# Tuning an antibody against a Clostridioides transcriptional regulator

The surface this antibody covers is compact: a stretch of helix and its flanking loops near the N-terminus of a phage-type transcriptional regulator from Clostridioides. The binder is an Fv, made of heavy and light variable domains.

Target sequence: MFKNNLKYYRKCKGMTQIQLARKAGITNDYISQIERGIKNPGLLMAKKISSILEQNIEEVFFIQS

Starting design: VH: QVQLVQSGAEVKKPGASVKVSCKASGYTFTKYFIHWVRQAPGQGLEWMGYIFPGNGLTKYNEKFKGKATMTSDTSASTAYMELSSLRSDDTAVYYCARHYPLSFSLLYWGQGTTVTVSS VL: DIVMTQSPSTLSASVGDRVTITCKASQSVGYDLAWYQQKPGKAPKLLISDANTLQSGVPSRFSGSGSGTEFTLTISSLQPDDFATYFCQQYESTPYTFGQGTKLEIK

Structure prediction before any mutation:
């Protein structure tokens, strides 16, 4: 299972999973799977999602200690 | 260290309003949500909503829409909750809380503010 | 709203006992569940986050388990300091509902 901070930063923007999925050009199910750690986005998709959330890719998808 | 210090106890008449404050210190106020939780006498805990001081975003439990208004003042590092049109069943202890980093479990709690509504 | 149902509502036990408190969610909350301890006149204290992560400063006799819809809080050897009311809370989706609480009474 791959942990990330996608759900947290999405909520900081007040976005639903559907709204984020729509802006990223992917399915709502895929956003849900990423948030739950079931699937990892590829680098380009991770960068796109992070840009939409106005966060560094490292803060959204790489756990910092 | 992280601290949430709430305003003092209030006694109000039905129909009045009250504004509870929650002054935060020891962390970057705009980077964390502040949640509000109430507890009526002898009752359990009830989540009322949150505010994100960084952009003013709020989310309310539907039960409290129209009753509670959550605001913040970033220059004072203080969150507020106003309760309007008070009734006797608004009598409760009201807590503010800040979550654990990058999670919504509630790690830091204010001491609580008792609001008593009596005729 | 996701309903969180705790059992039992009241539990009496002796020092040294192993006790468990359960929390059922009306729909899956994944691992987004916390356990709190509350003593009379005080704010709740976070014991367990994310179903099974013990918070710093919480004694190791406390543990959490479960995922999805069923969760347990276990105290492996009950101490006098553990007399309190315990709440679960889900934070999968708003409103972030609490269970009704379990009052733990020590004989």
């Amino acid at each position: 299972m791959f942990k990330n901070n996608l759900k947290y930063y999405r909520k900081c923007k007040g976005m639903t999973q559907i709204q984020l999925a729509r802006k990223a050009g992917i399915t709502n199910d895929y956003i849900s799977q990423i948030e739950r750690g079931i699937k990892n986005p590829g680098l380009l998709m991770a960068k796109k999602i992070s840009s939409i959330l106005e966060q560094n890719i490292e803060e959204v998808f790489f756990i910092q200690s | 260290q992280v601290q949430l210090v709430q305003s003092g106890a209030e006694v109000k008449k039905p129909g009045a309003s009250v504004k509870v404050s929650c002054k935060a210190s020891g962390y970057t106020f705009t980077k964390y949500f502040i949640h509000w939780v109430r507890q009526a006498p002898g009752q359990g805990l009830e989540w009322m909503g949150y505010i994100f001081p960084g952009n003013g975003l709020t989310k309310y439990n539907e039960k409290f829409k129209g009753k509670a208004t959550m605001t913040s003042d970033t220059s004072a590092s203080t969150a507020y909750m106003e309760l309007s049109s008070l009734r006797s069943d608004d009598t409760a202890v009201y807590y503010c809380a800040r979550h654990y980093p990058l999670s919504f479990s509630l790690l830091y709690w204010g001491q609580g503010t008792t609001v008593t509504v009596s005729s | 709203d996701i309903v969180m149902t705790q059992s039992p509502s009241t539990l009496s036990a002796s020092v040294g006992d192993r006790v468990t408190i359960t929390c059922k969610a009306s729909q899956s909350v994944g691992y987004d569940l916390a356990w709190y301890q509350q003593k009379p006149g005080k704010a709740p204290k976070l014991l367990i986050s994310d179903a099974n992560t013990l918070q710093s400063g919480v004694p190791s006799r406390f543990s959490g388990s479960g995922s999805g819809t069923e969760f347990t809080l276990t105290i492996s050897s009950l101490q006098p300091d553990d007399f309190a009311t315990y709440f679960c809370q889900q934070y999968e989706s708003t409103p972030y509902t609490f269970g009704q609480g379990t009052k733990l009474e020590i004989k």

Residues are numbered sequentially along each chain, not by an antibody scheme. All structures and outcomes here are computed predictions rather than measurements.

At the start, the heavy chain gathers around target Tyr8, Lys11 and Cys12 on the helix and reaches Asn5 and Gly14 in the loops. The light chain meets target Lys7. Each step alters the best design so far, called the reference.

## Heavy H99W and S103L

In CDR-H3, heavy His99 rests against target Tyr8, which heavy Ser103 only grazes. What do H99W and S103L do to recognition of the target?

Predicted recognition suffers badly, and both changes are dropped. No reliable bound arrangement emerges. The larger side chains may crowd Tyr8, though neither can be blamed individually.

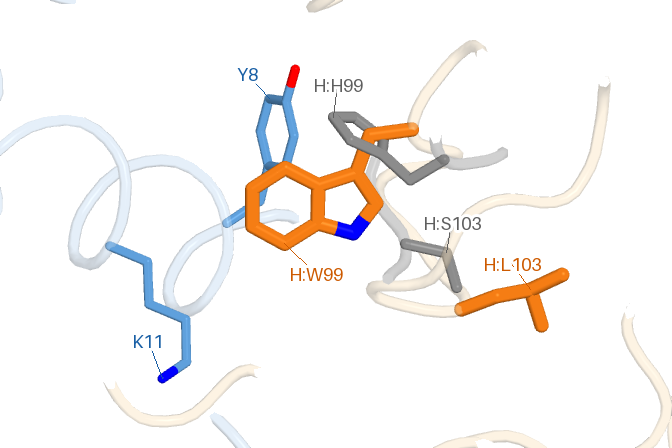
Heavy H99W and S103L near target Tyr8 and Lys11, with old side chains gray, new ones orange and target residues blue. Each close-up shows one of several predicted models, with close polar atoms joined by dashes; the description keeps to bonds found in a majority of the models.

## Heavy L57V and light D32E

Heavy Leu57 in CDR-H2 lies against target Gly14, while light Asp32 in CDR-L1 forms a salt bridge with target Lys7. Is the variant with L57V and D32E predicted to bind more strongly?

Yes, and it becomes the reference. Both contacts survive, and light Tyr96 gains a hydrogen bond to target Lys11. Glutamate's longer reach or valine's compactness may improve the fit, but their effects cannot be separated.

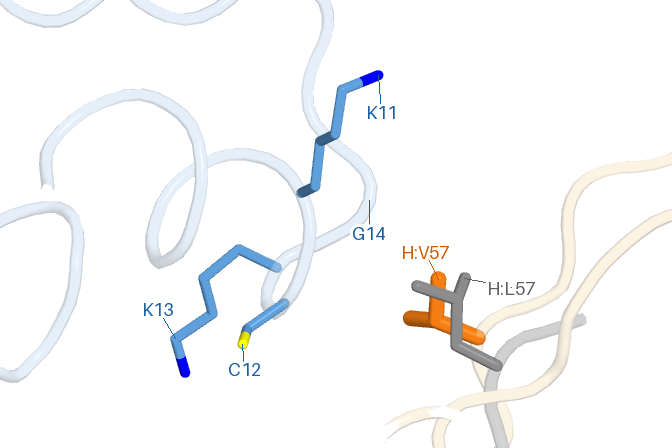
Heavy L57V beside target Lys11, Cys12, Lys13 and Gly14.

## Heavy K31L and L102V

Heavy Lys31 in CDR-H1 hydrogen-bonds through its backbone to target Tyr8. Heavy Leu102 in CDR-H3 nestles against target Asn5, Tyr8 and Tyr9. How do K31L and L102V affect the bound state?

The modelled complex is destabilised, so the reference stands. Leu31 keeps the backbone bond, but Val102 merely brushes Asn5. Lost packing from the shorter valine is a plausible cause, although K31L may contribute.

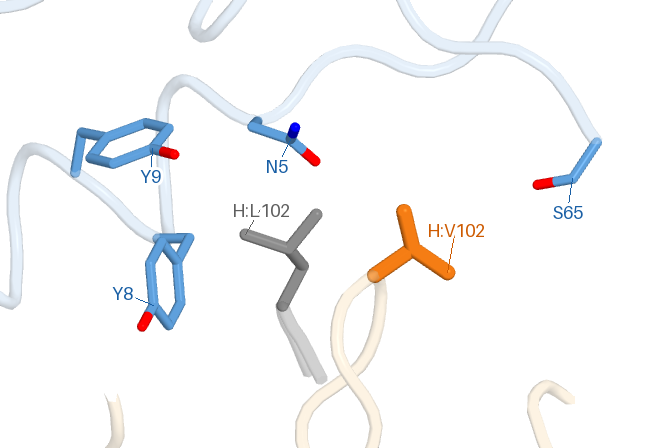
Heavy L102V with target Asn5, Tyr8 and Tyr9.

## Heavy F33W and F104M

Heavy Phe33 in CDR-H1 and Phe104 in CDR-H3 both contact target Tyr8 and Lys11, and Phe33 also meets Cys12. Are F33W and F104M going to make binding worse?

Yes, far worse by prediction, and neither is kept. The variant cannot be placed on the target with confidence. Exchanging these rings for a bulkier ring and a flexible chain may spoil a close fit around the helix.

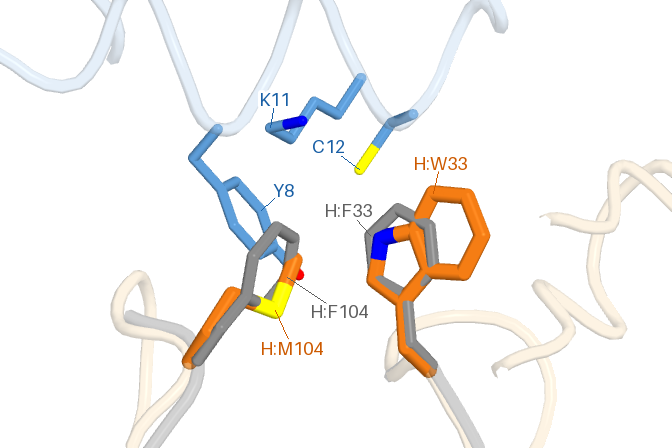
Heavy F33W and F104M with target Tyr8, Lys11 and Cys12.

## Heavy V57N

Heavy Val57 sits against target Gly14. Would the V57N variant bind less well than the reference?

Yes, it is expected to bind less well, so valine stays. Asparagine only skims the target from Lys11 to Gly14. A nonpolar group probably settles against glycine better than an amide that finds no hydrogen-bond partner.

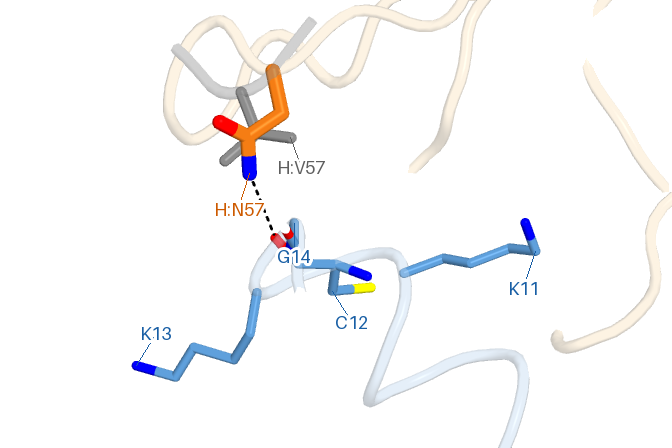
Heavy V57N beside target Lys11, Cys12, Lys13 and Gly14.

## Heavy F33Y and F104P

Between them, heavy Phe33 and Phe104 cover target Tyr8, Lys11 and Cys12. What is the verdict on F33Y with F104P?

The pair is predicted to be strongly detrimental and is discarded. There is no trustworthy pose to inspect. Tyrosine adds a hydroxyl that may not fit, while proline removes an aromatic ring and constrains the loop. Either could be responsible.

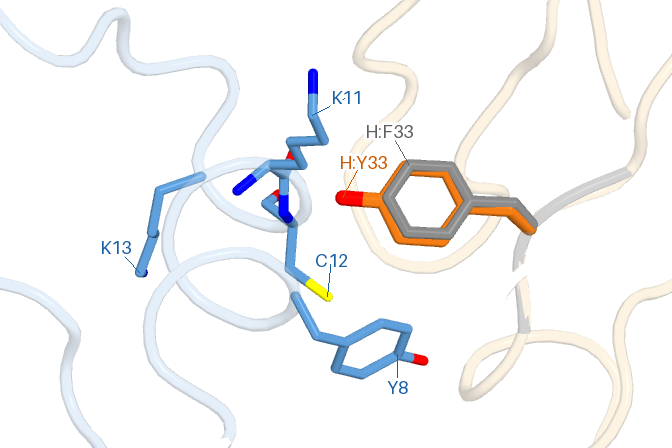
Heavy F33Y, overlaid on the reference's pose, with target Tyr8, Lys11, Cys12 and Lys13.

## Heavy F104L and light Y91L

Heavy Phe104 presses on target Tyr8 and Lys11, whereas light Tyr91 in CDR-L3 hardly reaches target Lys7. How does recognition respond to F104L and Y91L?

It falls sharply in the prediction, leaving the reference unchanged. Heavy Leu104 keeps Lys11 but loses Tyr8, light Leu91 remains marginal, and light Glu32 loses its salt bridge to Lys7. Leucine may be too small to span both helix residues, though the light-chain change could also disturb the site.

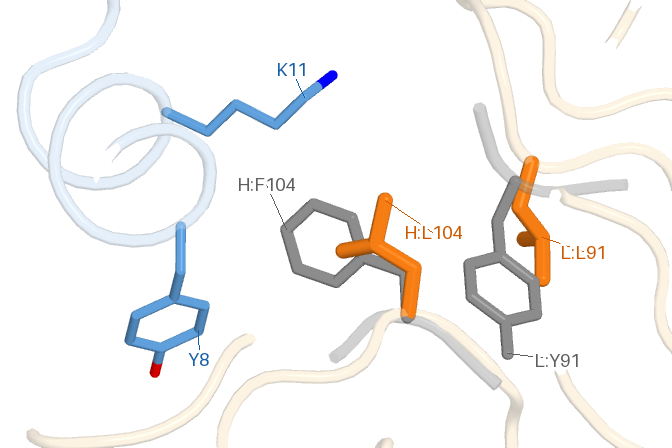
Heavy F104L and light Y91L with target Tyr8 and Lys11.

## Heavy P101R

Heavy Pro101 in CDR-H3 has no consistent contact with the target. Is the P101R variant predicted to bind more strongly?

Yes, and it is the new reference. Arginine makes no steady contact either, but light Tyr31 now rests on target Met1. The local contacts do not explain the gain, which may be an indirect effect on the loop.

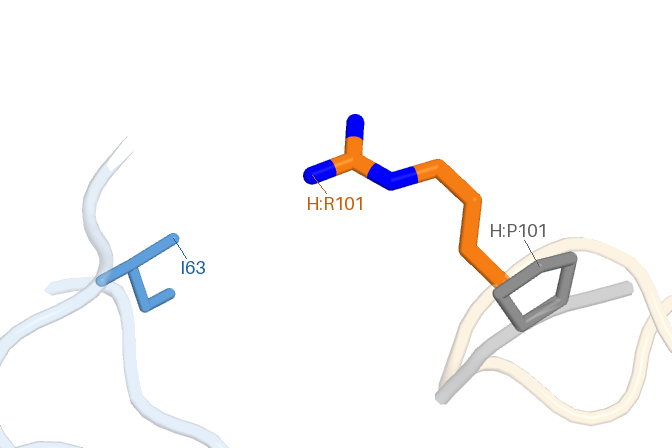
Heavy P101R with target Ile63.

## Heavy L102P

Heavy Leu102 touches target Asn5, Tyr8 and Tyr9. What is the impact of L102P on the bound state?

The computed complex is less stable, and leucine is retained. Proline holds Asn5 and Tyr8 but loses Tyr9, and light Tyr31 leaves target Met1. Heavy Arg101 now packs against target Tyr8, hydrogen-bonds to Tyr9 and forms a salt bridge with Glu59. These additions apparently cannot make up for leucine's fit.

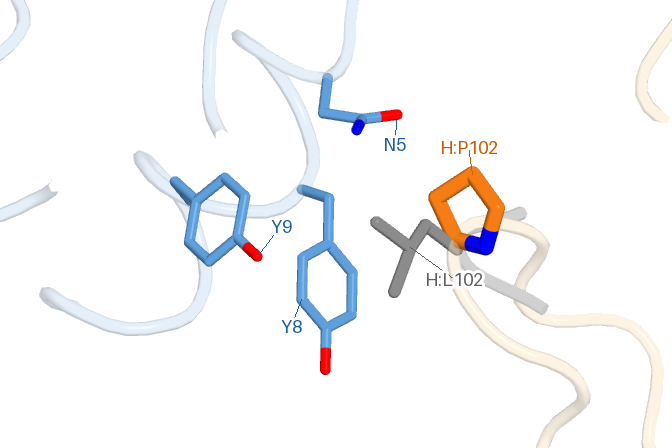
Heavy L102P with target Asn5, Tyr8 and Tyr9.

## Heavy F33V

The ring of heavy Phe33 spans target Tyr8, Lys11 and Cys12. Is F33V going to weaken binding?

Yes, predicted binding is much weaker, and the change is rejected. Valine only grazes Cys12. Heavy Lys31 and Asn55 lose their hydrogen bonds, and heavy Val57 shifts from target Gly14 to Lys13. Meanwhile, heavy Tyr50 bonds to the backbone of target Lys11, and heavy Phe104 reaches Cys12. This rearrangement suggests that the ring helps seat the surrounding loops.

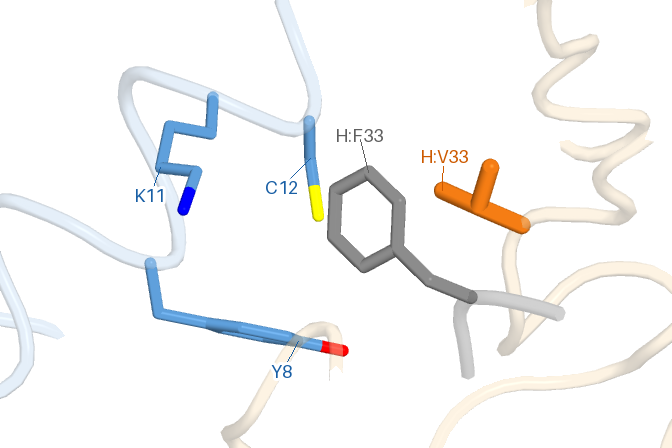
Heavy F33V with target Tyr8, Lys11 and Cys12.

## Heavy R101L

Heavy Arg101 has no lasting target partner in the reference. Would the R101L variant bind less well?

Yes, according to the prediction, so arginine stays. Leucine also finds no partner, and the contact between light Tyr31 and target Met1 disappears. Simply removing proline therefore seems insufficient to explain arginine's benefit. Its charge or polarity may matter.

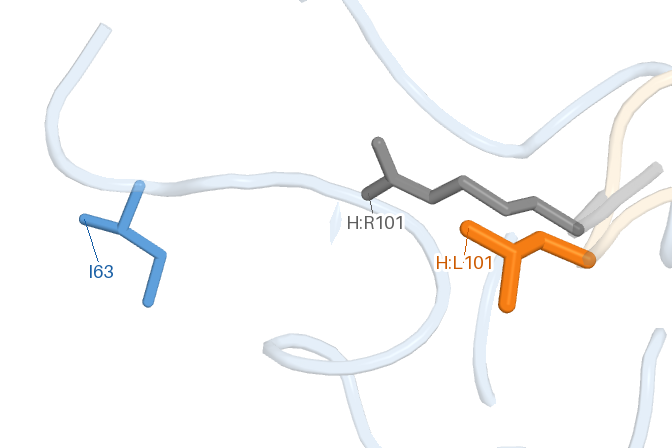
Heavy R101L with target Ile63.

## Heavy F33M

Heavy Phe33 lies across target Tyr8, Lys11 and Cys12. What is the verdict on F33M?

It is computed to be highly detrimental, and phenylalanine remains. Methionine retains only Cys12. Light Tyr31 loses target Met1, and the backbone bond from light Glu92 moves from target Lys7 to Lys11. Light Tyr91 also gains a backbone bond to Lys11, and heavy Arg101 pairs with target Glu59. Hydrophobicity alone seems inadequate here without phenylalanine's flat face.

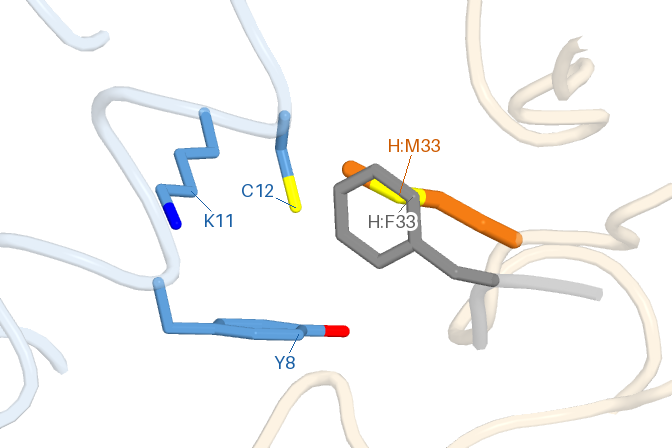
Heavy F33M with target Tyr8, Lys11 and Cys12.

## Heavy V57I

Heavy Val57 contacts target Gly14, just past the helix. What does V57I do to recognition?

Predicted recognition is essentially the same, and the reference keeps valine. Isoleucine makes the same contact, so its extra carbon appears to be tolerated without adding anything useful.

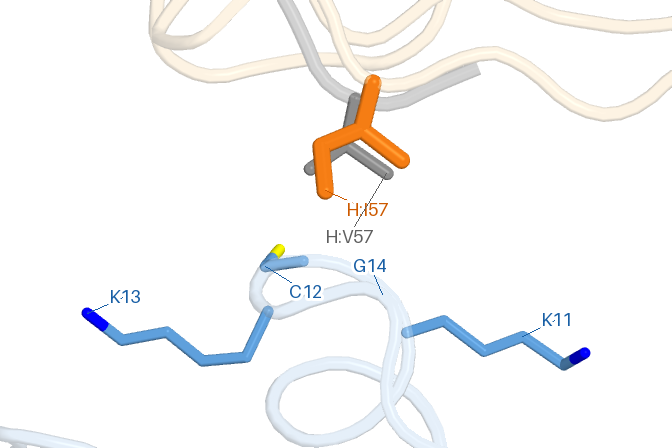
Heavy V57I beside target Lys11, Cys12, Lys13 and Gly14.

## Light T94E

Light Thr94 in CDR-L3 makes only glancing contact with target Lys11. Is the T94E variant predicted to bind more strongly?

Yes, and the change is carried forward. Glutamate forms a salt bridge with Lys11. Its length and negative charge probably let it engage the tip of a lysine that the heavy chain's rings already lean on.

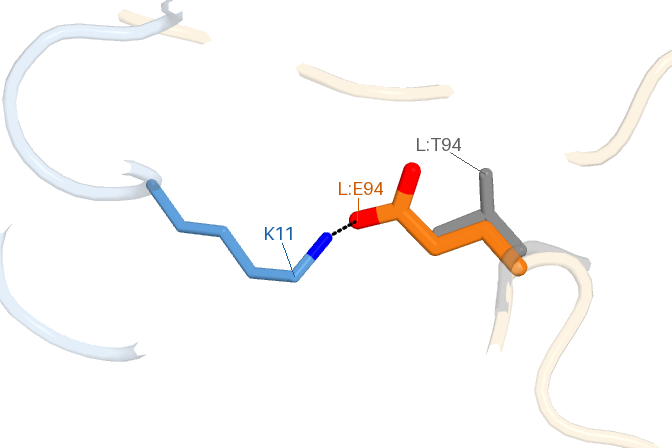
Light T94E with target Lys11.

## Heavy L102P with light Glu94 in place

In the updated reference, heavy Leu102 still meets target Asn5, Tyr8 and Tyr9. How does L102P affect the bound state in this setting?

The modelled complex is greatly destabilised, and the change is dropped. Proline contacts target Lys3 instead of those residues, while heavy Arg101 gains contact with Tyr8. As before, a short, rigid residue seems a poor substitute for leucine.

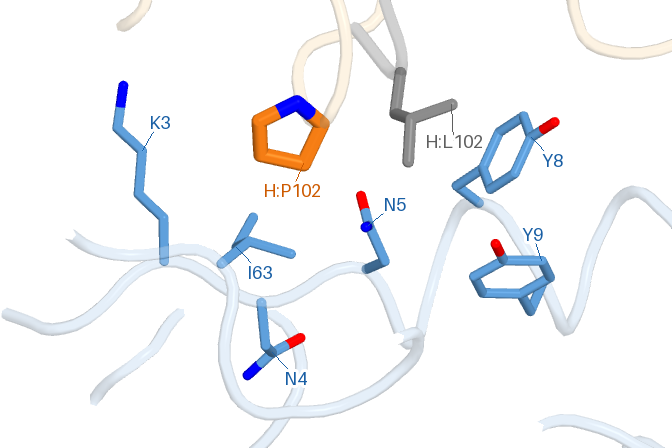
Heavy L102P with target Lys3, Asn5, Tyr8 and Tyr9.

## The final design and what this target wants

The best design combines heavy L57V and P101R with light D32E and T94E, and its predicted binding is far better than the starting design's.

Final sequence: VH: QVQLVQSGAEVKKPGASVKVSCKASGYTFTKYFIHWVRQAPGQGLEWMGYIFPGNGVTKYNEKFKGKATMTSDTSASTAYMELSSLRSDDTAVYYCARHYRLSFSLLYWGQGTTVTVSS VL: DIVMTQSPSTLSASVGDRVTITCKASQSVGYELAWYQQKPGKAPKLLISDANTLQSGVPSRFSGSGSGTEFTLTISSLQPDDFATYFCQQYESEPYTFGQGTKLEIK

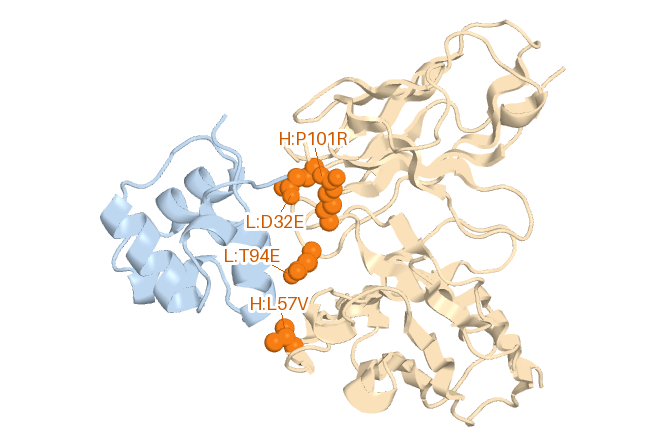
The final complex, with the target pale blue, the binder pale orange and side chains that differ from the start as orange spheres.

The predictions favor close nonpolar packing around target Tyr8, Lys11 and Cys12. The clearest preferences are phenylalanine at heavy 33, spanning those residues, and leucine at heavy 102, reaching Asn5, Tyr8 and Tyr9. Heavy Phe104 and His99 also look worth keeping, although they are only ever changed alongside other residues.

Around that core, the predictions favor acidic partners for the target's lysines: glutamate at light 94 for Lys11, and an acid at light 32 for Lys7. Heavy 57 suits valine or isoleucine against target Gly14, and heavy 101 prefers arginine for reasons that remain unclear.

They argue against smaller or more flexible replacements for the core rings, added bulk at heavy 99 and 103 together, proline at heavy 102 and asparagine at heavy 57. In these models, new polar contacts help when the core packing stays intact, but they do not rescue designs that lose it.